# Nanobody design against a Bacillus cereus group-specific protein

This site on a group-specific protein from Bacillus cereus poses a problem of mixed chemistry. Its strands and loops set isoleucines and aromatic rings beside arginines and acidic side chains, so a binder has to cover greasy surface without leaving nearby charges unpaired.

The target sequence is: MNNRRLEFDYKTASCADLGHGLKRYYWMKEIQIVGNEYLDIQLAVQENQAVIGTGFSTHPLQNIYGVGTRPIYQFIMIISLYNAEAANVETKVLLNVWAMAIEWSER

The starting nanobody (VHH) is: QVQLQESGGGLVQPGGSLRLSCAASGSITDNNLVGWYRQAPGKQREPVAISFSPESQKYAEPVKGRFTISRDNAQNKVYLQMNSLKPEDTAVYYCWLFNFEYRAESWGQGTQVTVSS

Backbone model:
């Protein structure tokens, strides 16, 4: 079983200030996912922020499904993808990932 | 599946040190997330330190500079070195593992750390 993890960090993201203490981070990366396998995306925003939303898309649209999201800390999120193609079929796509974050302080 | 067992807790005076150990019943690999959470009386369980890989660790703000997480994949162990302990660090400390292959968490039973004079 081939399980892979890609790491996206705010230092490599495009960032848009949406006002009201909101920022959107955006990552774009060409990837390959083998059919009937999972790909995990670990994304991180700044440590003084909290992720309040996340999502992904592929270009072109493919049989790649988001099968879960899991927060680890306020500023770290795991998105798990599954490629529903037949085993050993490799799918190449442009992956876009975004995260919406607010300023946050730990107590 | 993987079972975790903590040890090394106890009573310590403020300013003291403790080293917690966590033994895993199965393999710990670089693709596992491992870490420590704690739960003080009347509070929710909170993350303390998480190792995302041998090279990437993150710490909760109150413990930065005082606590160090480390892992020994060859011995299937995770450690938490706690220095300059404060009464606010009093809690039950839990070892935690996330296995990406099964997308499953494992939790230890917890070990009590009490910081009091």
């Amino acid at each position: 079983m081939n399980n892979r993890r890609l790491e996206f960090d705010y230092k490599t993201a495009s960032c848009a200030d949406l006002g009201h203490g909101l920022k959107r981070y955006y990552w774009m990366k060409e990837i390959q996912i083998v059919g009937n396998e999972y790909l995990d995306i670990q994304l991180a925003v700044q440590e003084n922020q909290a992720v309040i939303g996340t999502g992904f898309s592929t270009h072109p649209l493919q049989n790649i499904y988001g099968v879960g999201t899991r927060p680890i800390y306020q500023f770290i999120m795991i998105i798990s993808l599954y490629n529903a193609e037949a085993a050993n079929v490799e799918t190449k796509v442009l992956l876009n990932v975004w995260a919406m974050a607010i300023e946050w302080s730990e107590r | 599946q993987v079972q975790l067992q903590e040890s090394g807790g106890g009573l310590v005076q403020p300013g003291g040190s403790l080293r917690l150990s966590c033994a895993a019943s199965g393999s710990i690999t670089d693709n596992n997330l491992v870490g420590w959470y704690r739960q003080a009386p009347g509070k929710q369980r909170e993350p303390v330190a998480i190792s995302f890989s041998p090279e990437s660790q993150k710490y909760a703000e109150p413990v930065k500079g005082r606590f160090t997480i480390s892992r020994d994949n060859a011995q299937n162990k995770v450690y938490l070195q706690m220095n300059s302990l404060k009464p606010e660090d009093t809690a039950v400390y839990y070892c935690w593992l996330f296995n990406f292959e099964y997308r499953a968490e494992s939790w230890g039973q917890g070990t009590q750390v009490t910081v009091s004079s």

Numbering runs sequentially along each chain and follows no antibody scheme. All structures and binding outcomes here are computational estimates, and none has been measured. Each candidate carries replacements in the binder and is compared with the baseline, the best design up to that point.

## 1. Positions 52, 58 and 103

With isoleucine in place of Phe52, tyrosine in place of Lys58 and lysine in place of Arg103, binding is predicted to weaken. In the baseline, CDR2's Phe52 lies against target Gln42, Ile72 and Ile76, while Lys58 pairs with target Glu47 and CDR3's Arg103 with target Asp40. The candidate has no reliable pose, but losing both a ring and a charge from CDR2 is a plausible cost.

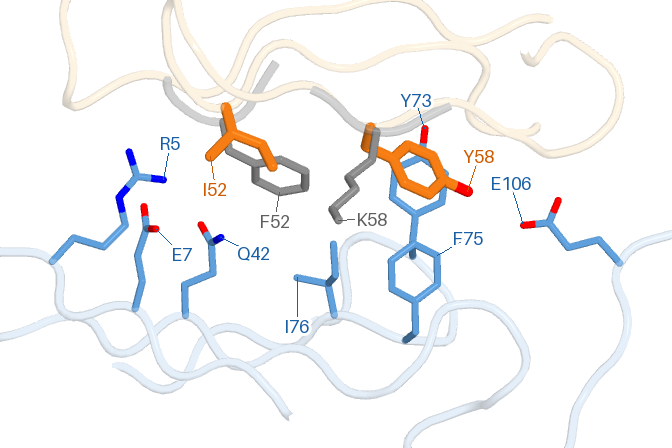
Isoleucine in place of Phe52 and tyrosine in place of Lys58, overlaid on the baseline pose near target Gln42, Phe75 and Ile76, with old side chains gray, new ones orange and target residues blue. The close-ups each come from a single predicted structure, whose polar contacts are dashed; the text counts only contacts that most of the models share.

## 2. Positions 98 and 103

The predicted effect of isoleucine in place of Phe98 and asparagine in place of Arg103, both in CDR3, is negative. Phe98 offers a flat face to target Arg70, which a branched aliphatic chain cannot reproduce. Asparagine cannot keep the salt bridge to target Asp40. Either could matter, as the new contacts remain unresolved.

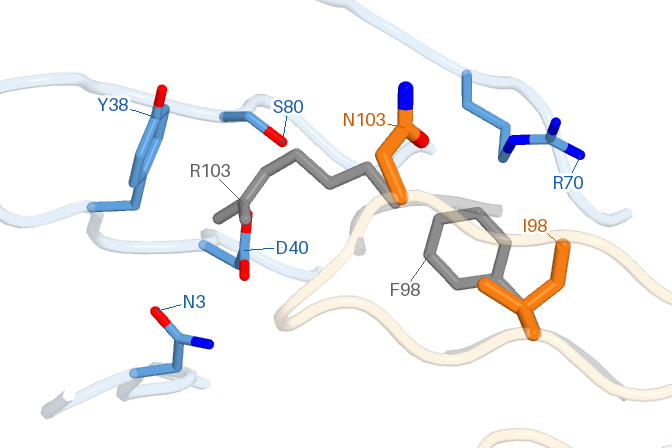
Isoleucine in place of Phe98 and asparagine in place of Arg103, overlaid on the baseline pose near target Tyr38, Asp40 and Arg70.

## 3. Positions 52, 59 and 103

Alanine in place of Phe52, lysine in place of Tyr59 and lysine in place of Arg103 are together predicted to weaken binding. The model cannot place this candidate with confidence. Tyr59 only grazes target Tyr73 and position 103 stays positive, so a likely suspect is alanine, which leaves little to cover target Ile72 and Ile76.

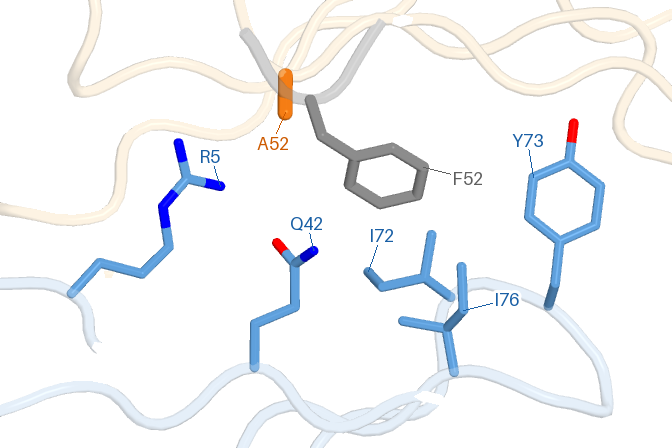
Alanine in place of Phe52, overlaid on the baseline pose near target Gln42, Ile72 and Ile76.

## 4. Positions 33, 59 and 103

For tyrosine in place of Leu33, leucine in place of Tyr59 and methionine in place of Arg103, the predicted effect is negative. CDR1's Leu33 rests on target Ile72, where a rigid ring may not fit. Methionine could still lie along target Tyr38 but offers Asp40 no polar partner. Without a dependable pose, these remain guesses.

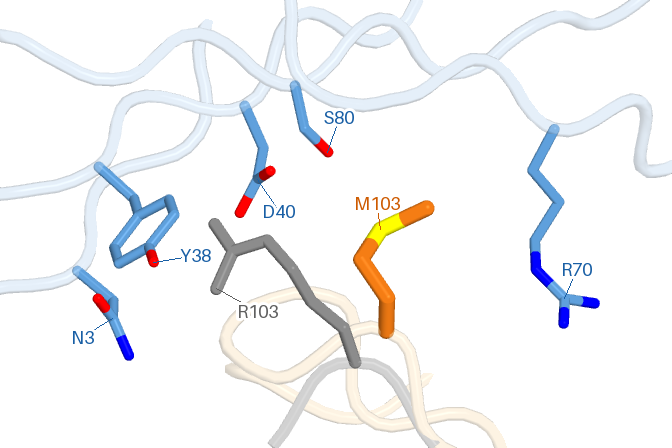
Methionine in place of Arg103, overlaid on the baseline pose near target Tyr38, Asp40 and Arg70.

## 5. Positions 100 and 103

Histidine in place of Phe100 and serine in place of Arg103 are predicted to strengthen binding. Phe100 lies against target Arg5, Asp40 and Ile78. Histidine gives up Ile78, reaches Arg4 and adds a hydrogen bond to Asp40. Serine stays on target Tyr38, trades the Asp40 salt bridge for a hydrogen bond, and makes a backbone hydrogen bond with Arg70.

Elsewhere, binder Phe52 gains contact with target Tyr73, binder Lys58 with target Phe75, and binder Phe98 with target Asp40. Compact polar groups may satisfy the aspartate while letting the binder settle closer, though neither replacement is tested alone. Both enter the baseline.

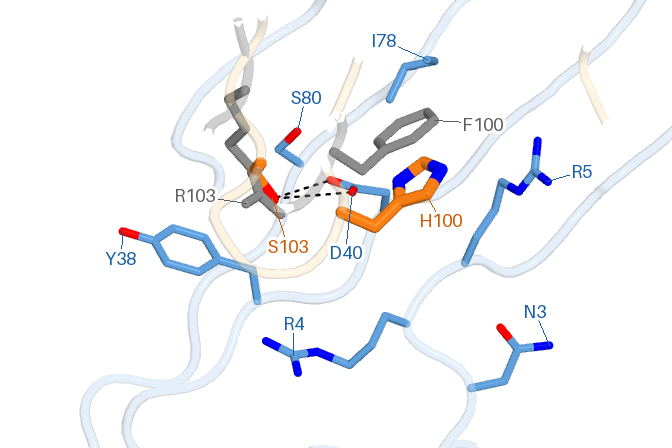
Histidine in place of Phe100 and serine in place of Arg103, with target Arg4, Arg5, Tyr38 and Asp40.

## 6. Positions 57 and 102

Threonine in place of Gln57 and threonine in place of Tyr102 have a strongly negative predicted effect. Gln57 in CDR2 has no stable contact with the target, and Tyr102 in CDR3 just brushes target Tyr38. No trustworthy pose emerges, and the old contacts do not explain the loss.

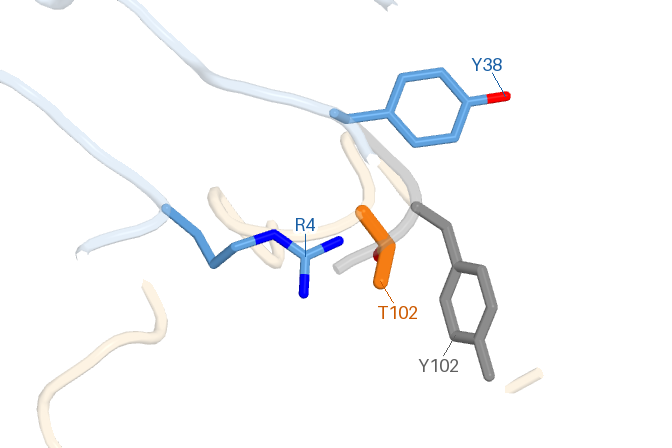
Threonine in place of Tyr102, overlaid on the baseline pose near target Arg4 and Tyr38.

## 7. Positions 33, 50 and 52

Binding is predicted to weaken sharply with isoleucine in place of Leu33, alanine in place of Ile50 and tryptophan in place of Phe52. In this baseline, Leu33 touches target Arg5, while Ile50 and Phe52 both cover target Ile72 and Tyr73. Shrinking one CDR2 side chain and enlarging the other may spoil their shared fit, although the candidate's placement is uncertain.

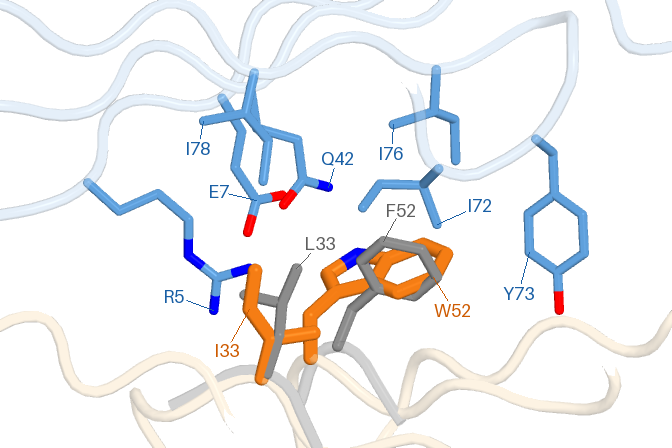
Tryptophan in place of Phe52 and isoleucine in place of Leu33, overlaid on the baseline pose near target Arg5, Ile72 and Tyr73.

## 8. Positions 30 and 56

Glutamate in place of Asp30 and asparagine in place of Ser56 are predicted to weaken binding. CDR1's Asp30 hardly reaches target Arg5, and CDR2's Ser56 makes no lasting contact. Both replacements preserve charge and polarity, yet the pose becomes unreliable, for no reason evident in the contacts.

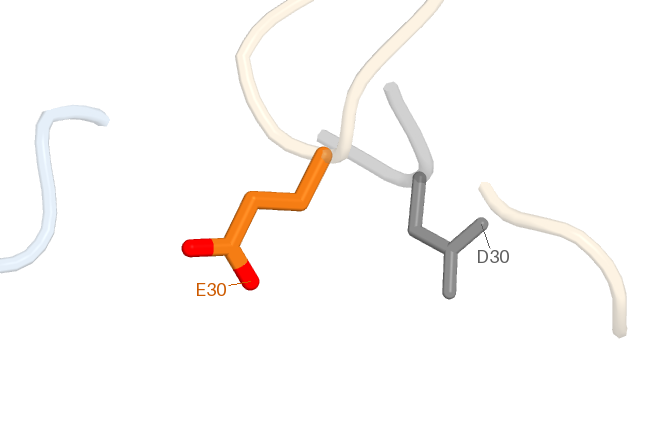
Glutamate in place of Asp30, overlaid on the baseline pose, with no target residue close enough to draw.

## 9. Positions 98 and 105

With lysine in place of Phe98 and aspartate in place of Glu105, the predicted effect is strongly negative. Both original CDR3 residues engage target Arg70, Glu105 through a salt bridge and Phe98 through a ring that also touches Asp40 and Ile78. The binding geometry is unresolved, but lysine would put a positive charge beside the arginine while aspartate shortens its acidic partner.

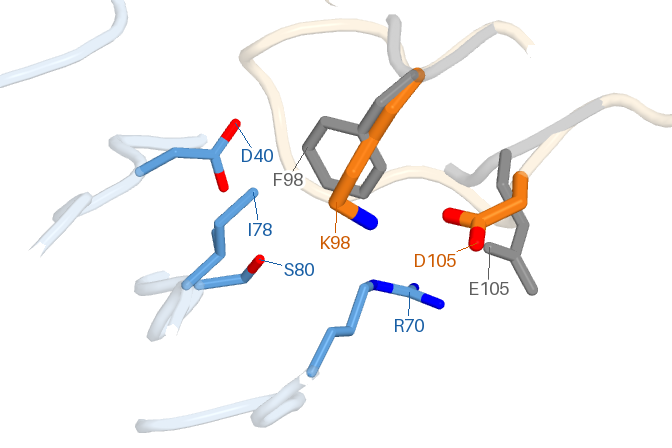
Lysine in place of Phe98 and aspartate in place of Glu105, overlaid on the baseline pose near target Asp40, Arg70 and Ile78.

## 10. Positions 58 and 98

Proline in place of Lys58 and leucine in place of Phe98 are predicted to weaken binding greatly. Lys58 pairs with target Glu47, lies along Tyr73, Phe75 and Ile76, and makes a backbone hydrogen bond with Tyr73. Proline lacks its charge, reach and backbone NH, while leucine removes the aromatic face from target Arg70. Either may explain why no convincing pose is found.

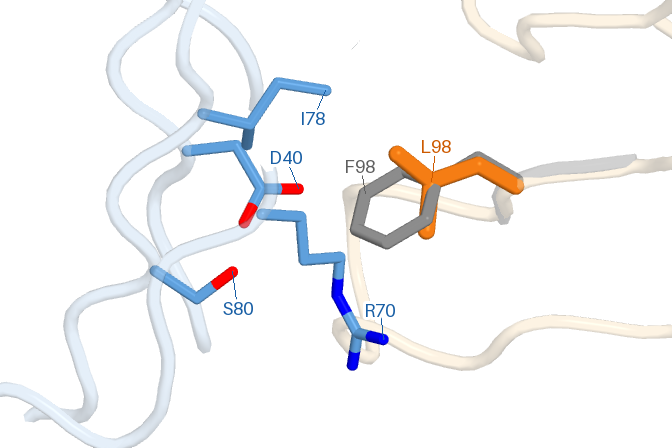
Leucine in place of Phe98, overlaid on the baseline pose near target Asp40, Arg70 and Ile78.

## 11. Positions 33 and 98

A large negative effect is predicted for phenylalanine in place of Leu33 and threonine in place of Phe98. The complex is poorly defined. Threonine is probably too small to span target Asp40, Arg70 and Ile78, and a ring at binder position 33, beside target Arg5, evidently does not compensate.

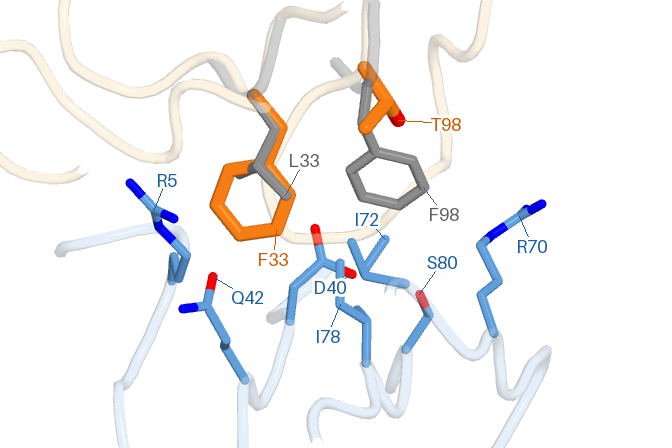
Phenylalanine in place of Leu33 and threonine in place of Phe98, overlaid on the baseline pose near target Arg5, Arg70 and Ile78.

## 12. Positions 31, 33 and 100

Glutamate in place of Asn31, glutamine in place of Leu33 and valine in place of His100 are predicted to weaken binding substantially. All the original residues meet target Arg5, Asn31 through a backbone hydrogen bond. Valine cannot supply histidine's hydrogen bond to target Asp40, and glutamine makes a greasy position polar. With the pose in doubt, their shares are unknown.

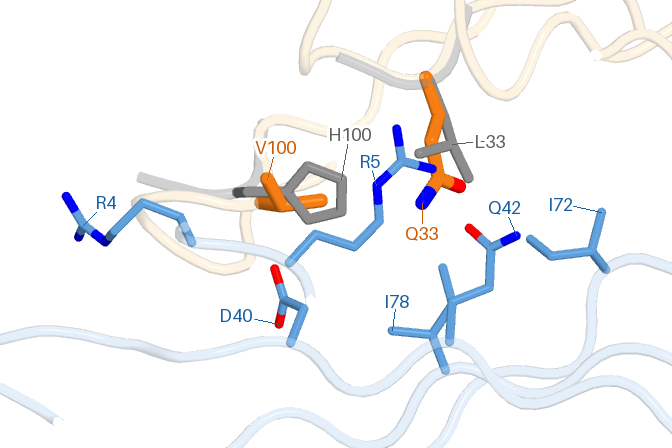
Valine in place of His100 and glutamine in place of Leu33, overlaid on the baseline pose near target Arg4, Arg5 and Asp40.

## 13. Positions 58, 101 and 103

The predicted effect is strongly negative for proline in place of Lys58, glutamine in place of Glu101 and histidine in place of Ser103. Proline again forfeits the salt bridge to target Glu47. Glutamine removes a negative charge near target Arg4, with which Glu101 makes a backbone hydrogen bond, and histidine may crowd target Tyr38 and Asp40. No firm pose is available to check this.

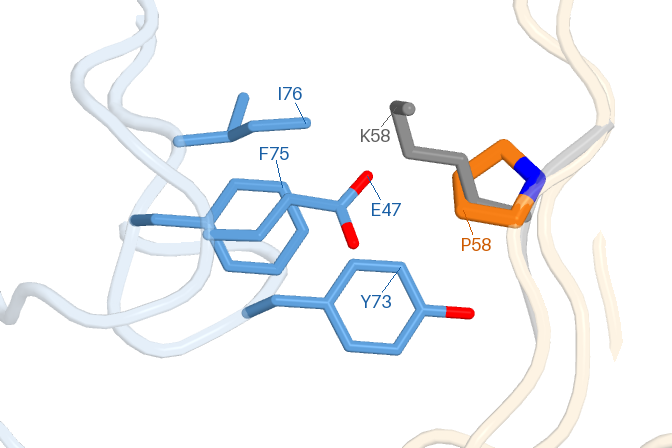
Proline in place of Lys58, overlaid on the baseline pose near target Glu47, Tyr73 and Phe75.

## 14. Positions 52 and 103

Leucine in place of Phe52, paired with histidine in place of Ser103, is predicted to weaken binding markedly. The modelled arrangement is uncertain. Leucine has less flat surface for target Ile72, Tyr73 and Ile76, and histidine may be too bulky to bond with target Asp40 as serine does.

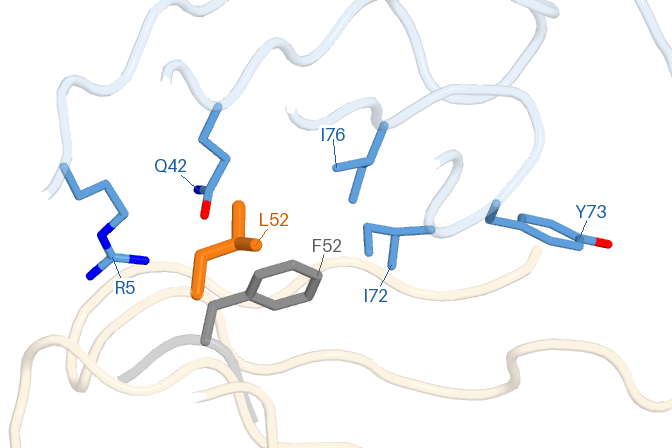
Leucine in place of Phe52, with target Gln42, Ile72, Tyr73 and Ile76.

## 15. Positions 33, 98 and 102

Methionine in place of Leu33, tryptophan in place of Phe98 and threonine in place of Tyr102 are predicted to strengthen binding greatly. Tryptophan keeps a ring against target Arg70 and Asp40 and adds a hydrogen bond to Asp40, which its indole NH allows and phenylalanine cannot offer. It gives up target Ile78, but flexible methionine covers both Ile78 and Ile72, whereas leucine touches Arg5. Threonine, like tyrosine, only skims target Tyr38.

Binder Tyr37 also gains a hydrogen bond to target Arg70, binder Trp96 settles against that arginine, and binder Asp30 forms a backbone hydrogen bond with target Asn2. The contacts suggest that methionine and tryptophan complement each other, though no replacement is isolated. Since Thr102 also appears in candidate 6, it is at least tolerated in this setting. All three join the baseline.

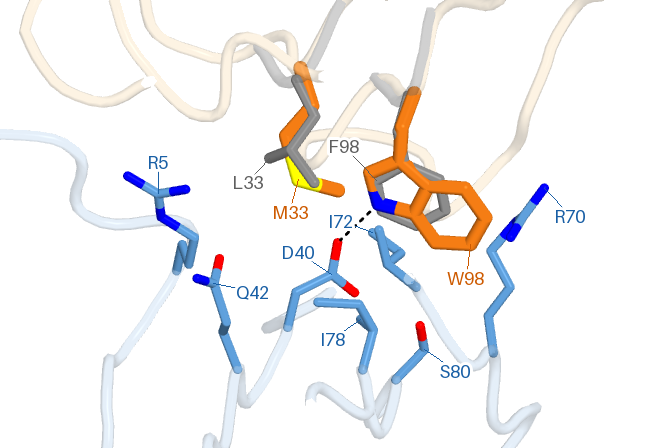
Tryptophan in place of Phe98 and methionine in place of Leu33, with target Asp40, Arg70, Ile72 and Ile78.

## 16. Positions 59 and 105

Threonine in place of Tyr59 and aspartate in place of Glu105 have a negative predicted effect. Position 59 still only grazes target Tyr73, and aspartate keeps the salt bridge to target Arg70. However, binder His100 leaves target Arg4 and Arg5 for Asn3, binder Met33 picks up Arg5, and binder Asp30 loses its bond to target Asn2. The shorter acid may maintain its bridge by pulling the binder slightly askew.

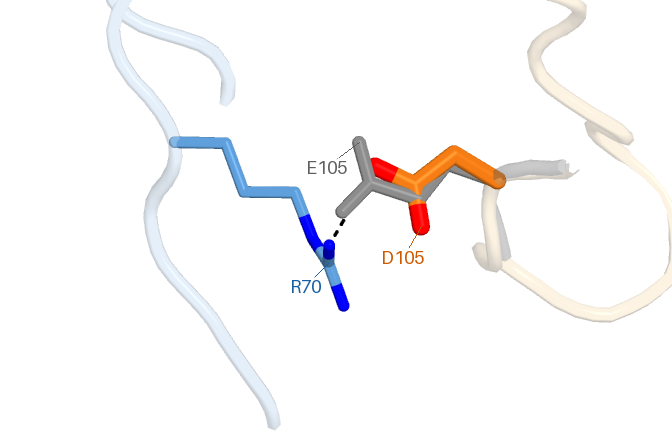
Aspartate in place of Glu105, with target Arg70.

## 17. Positions 50 and 103

With histidine in place of Ile50 and proline in place of Ser103, binding is predicted to weaken severely, and no credible pose remains. Ile50 lies against target Tyr73, where a polar ring may fit poorly. Ser103 now hydrogen-bonds to target Asp40 and Ser80, whereas proline has no donor and constrains the loop.

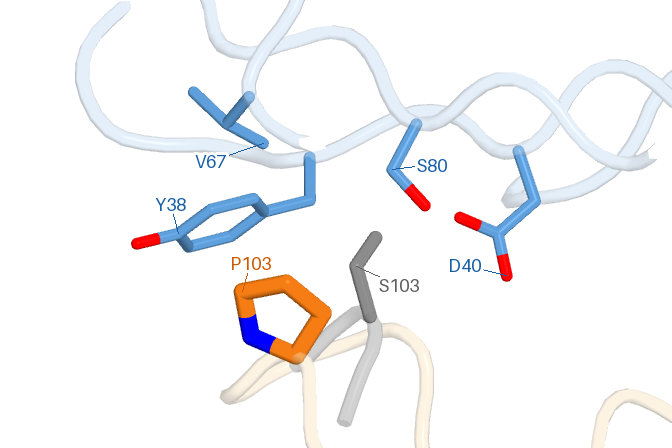
Proline in place of Ser103, with target Tyr38, Asp40 and Ser80.

## The best design

Candidate 15 is the best overall, carrying Met33, Trp98, His100, Thr102 and Ser103. It is predicted to bind far more strongly than the starting nanobody, with moderate confidence in the modelled interface.

Its sequence is: QVQLQESGGGLVQPGGSLRLSCAASGSITDNNMVGWYRQAPGKQREPVAISFSPESQKYAEPVKGRFTISRDNAQNKVYLQMNSLKPEDTAVYYCWLWNHETSAESWGQGTQVTVSS

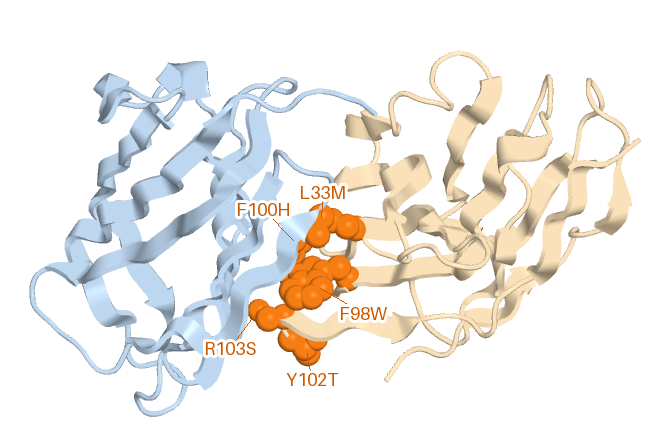
The whole final complex, with the target pale blue, the binder pale orange and side chains that differ from the start as orange spheres.

## What this target wants from a binder

Around target Asp40, the predictions favor neutral hydrogen-bond donors: tryptophan at binder position 98, histidine at 100 and a small serine at 103. For target Arg70, they favor aromatic faces from binder Trp96 and Trp98, a hydrogen bond from framework Tyr37, and a full-length glutamate at 105.

On the target's hydrophobic patch of Ile72, Tyr73, Ile76 and Ile78, the favored cover is a flexible methionine at binder position 33, isoleucine at 50 and phenylalanine at 52. Binder Lys58 and framework Lys64 complement target Glu47 at its edge.

The predictions disfavor candidates that lose the ring at binder position 98, change Phe52 or Lys58, shorten Glu105, or put a ring at 33 or 103. Because replacements always come in groups, these preferences are inferences about combinations, and even positions with little direct contact cannot be assumed free to vary.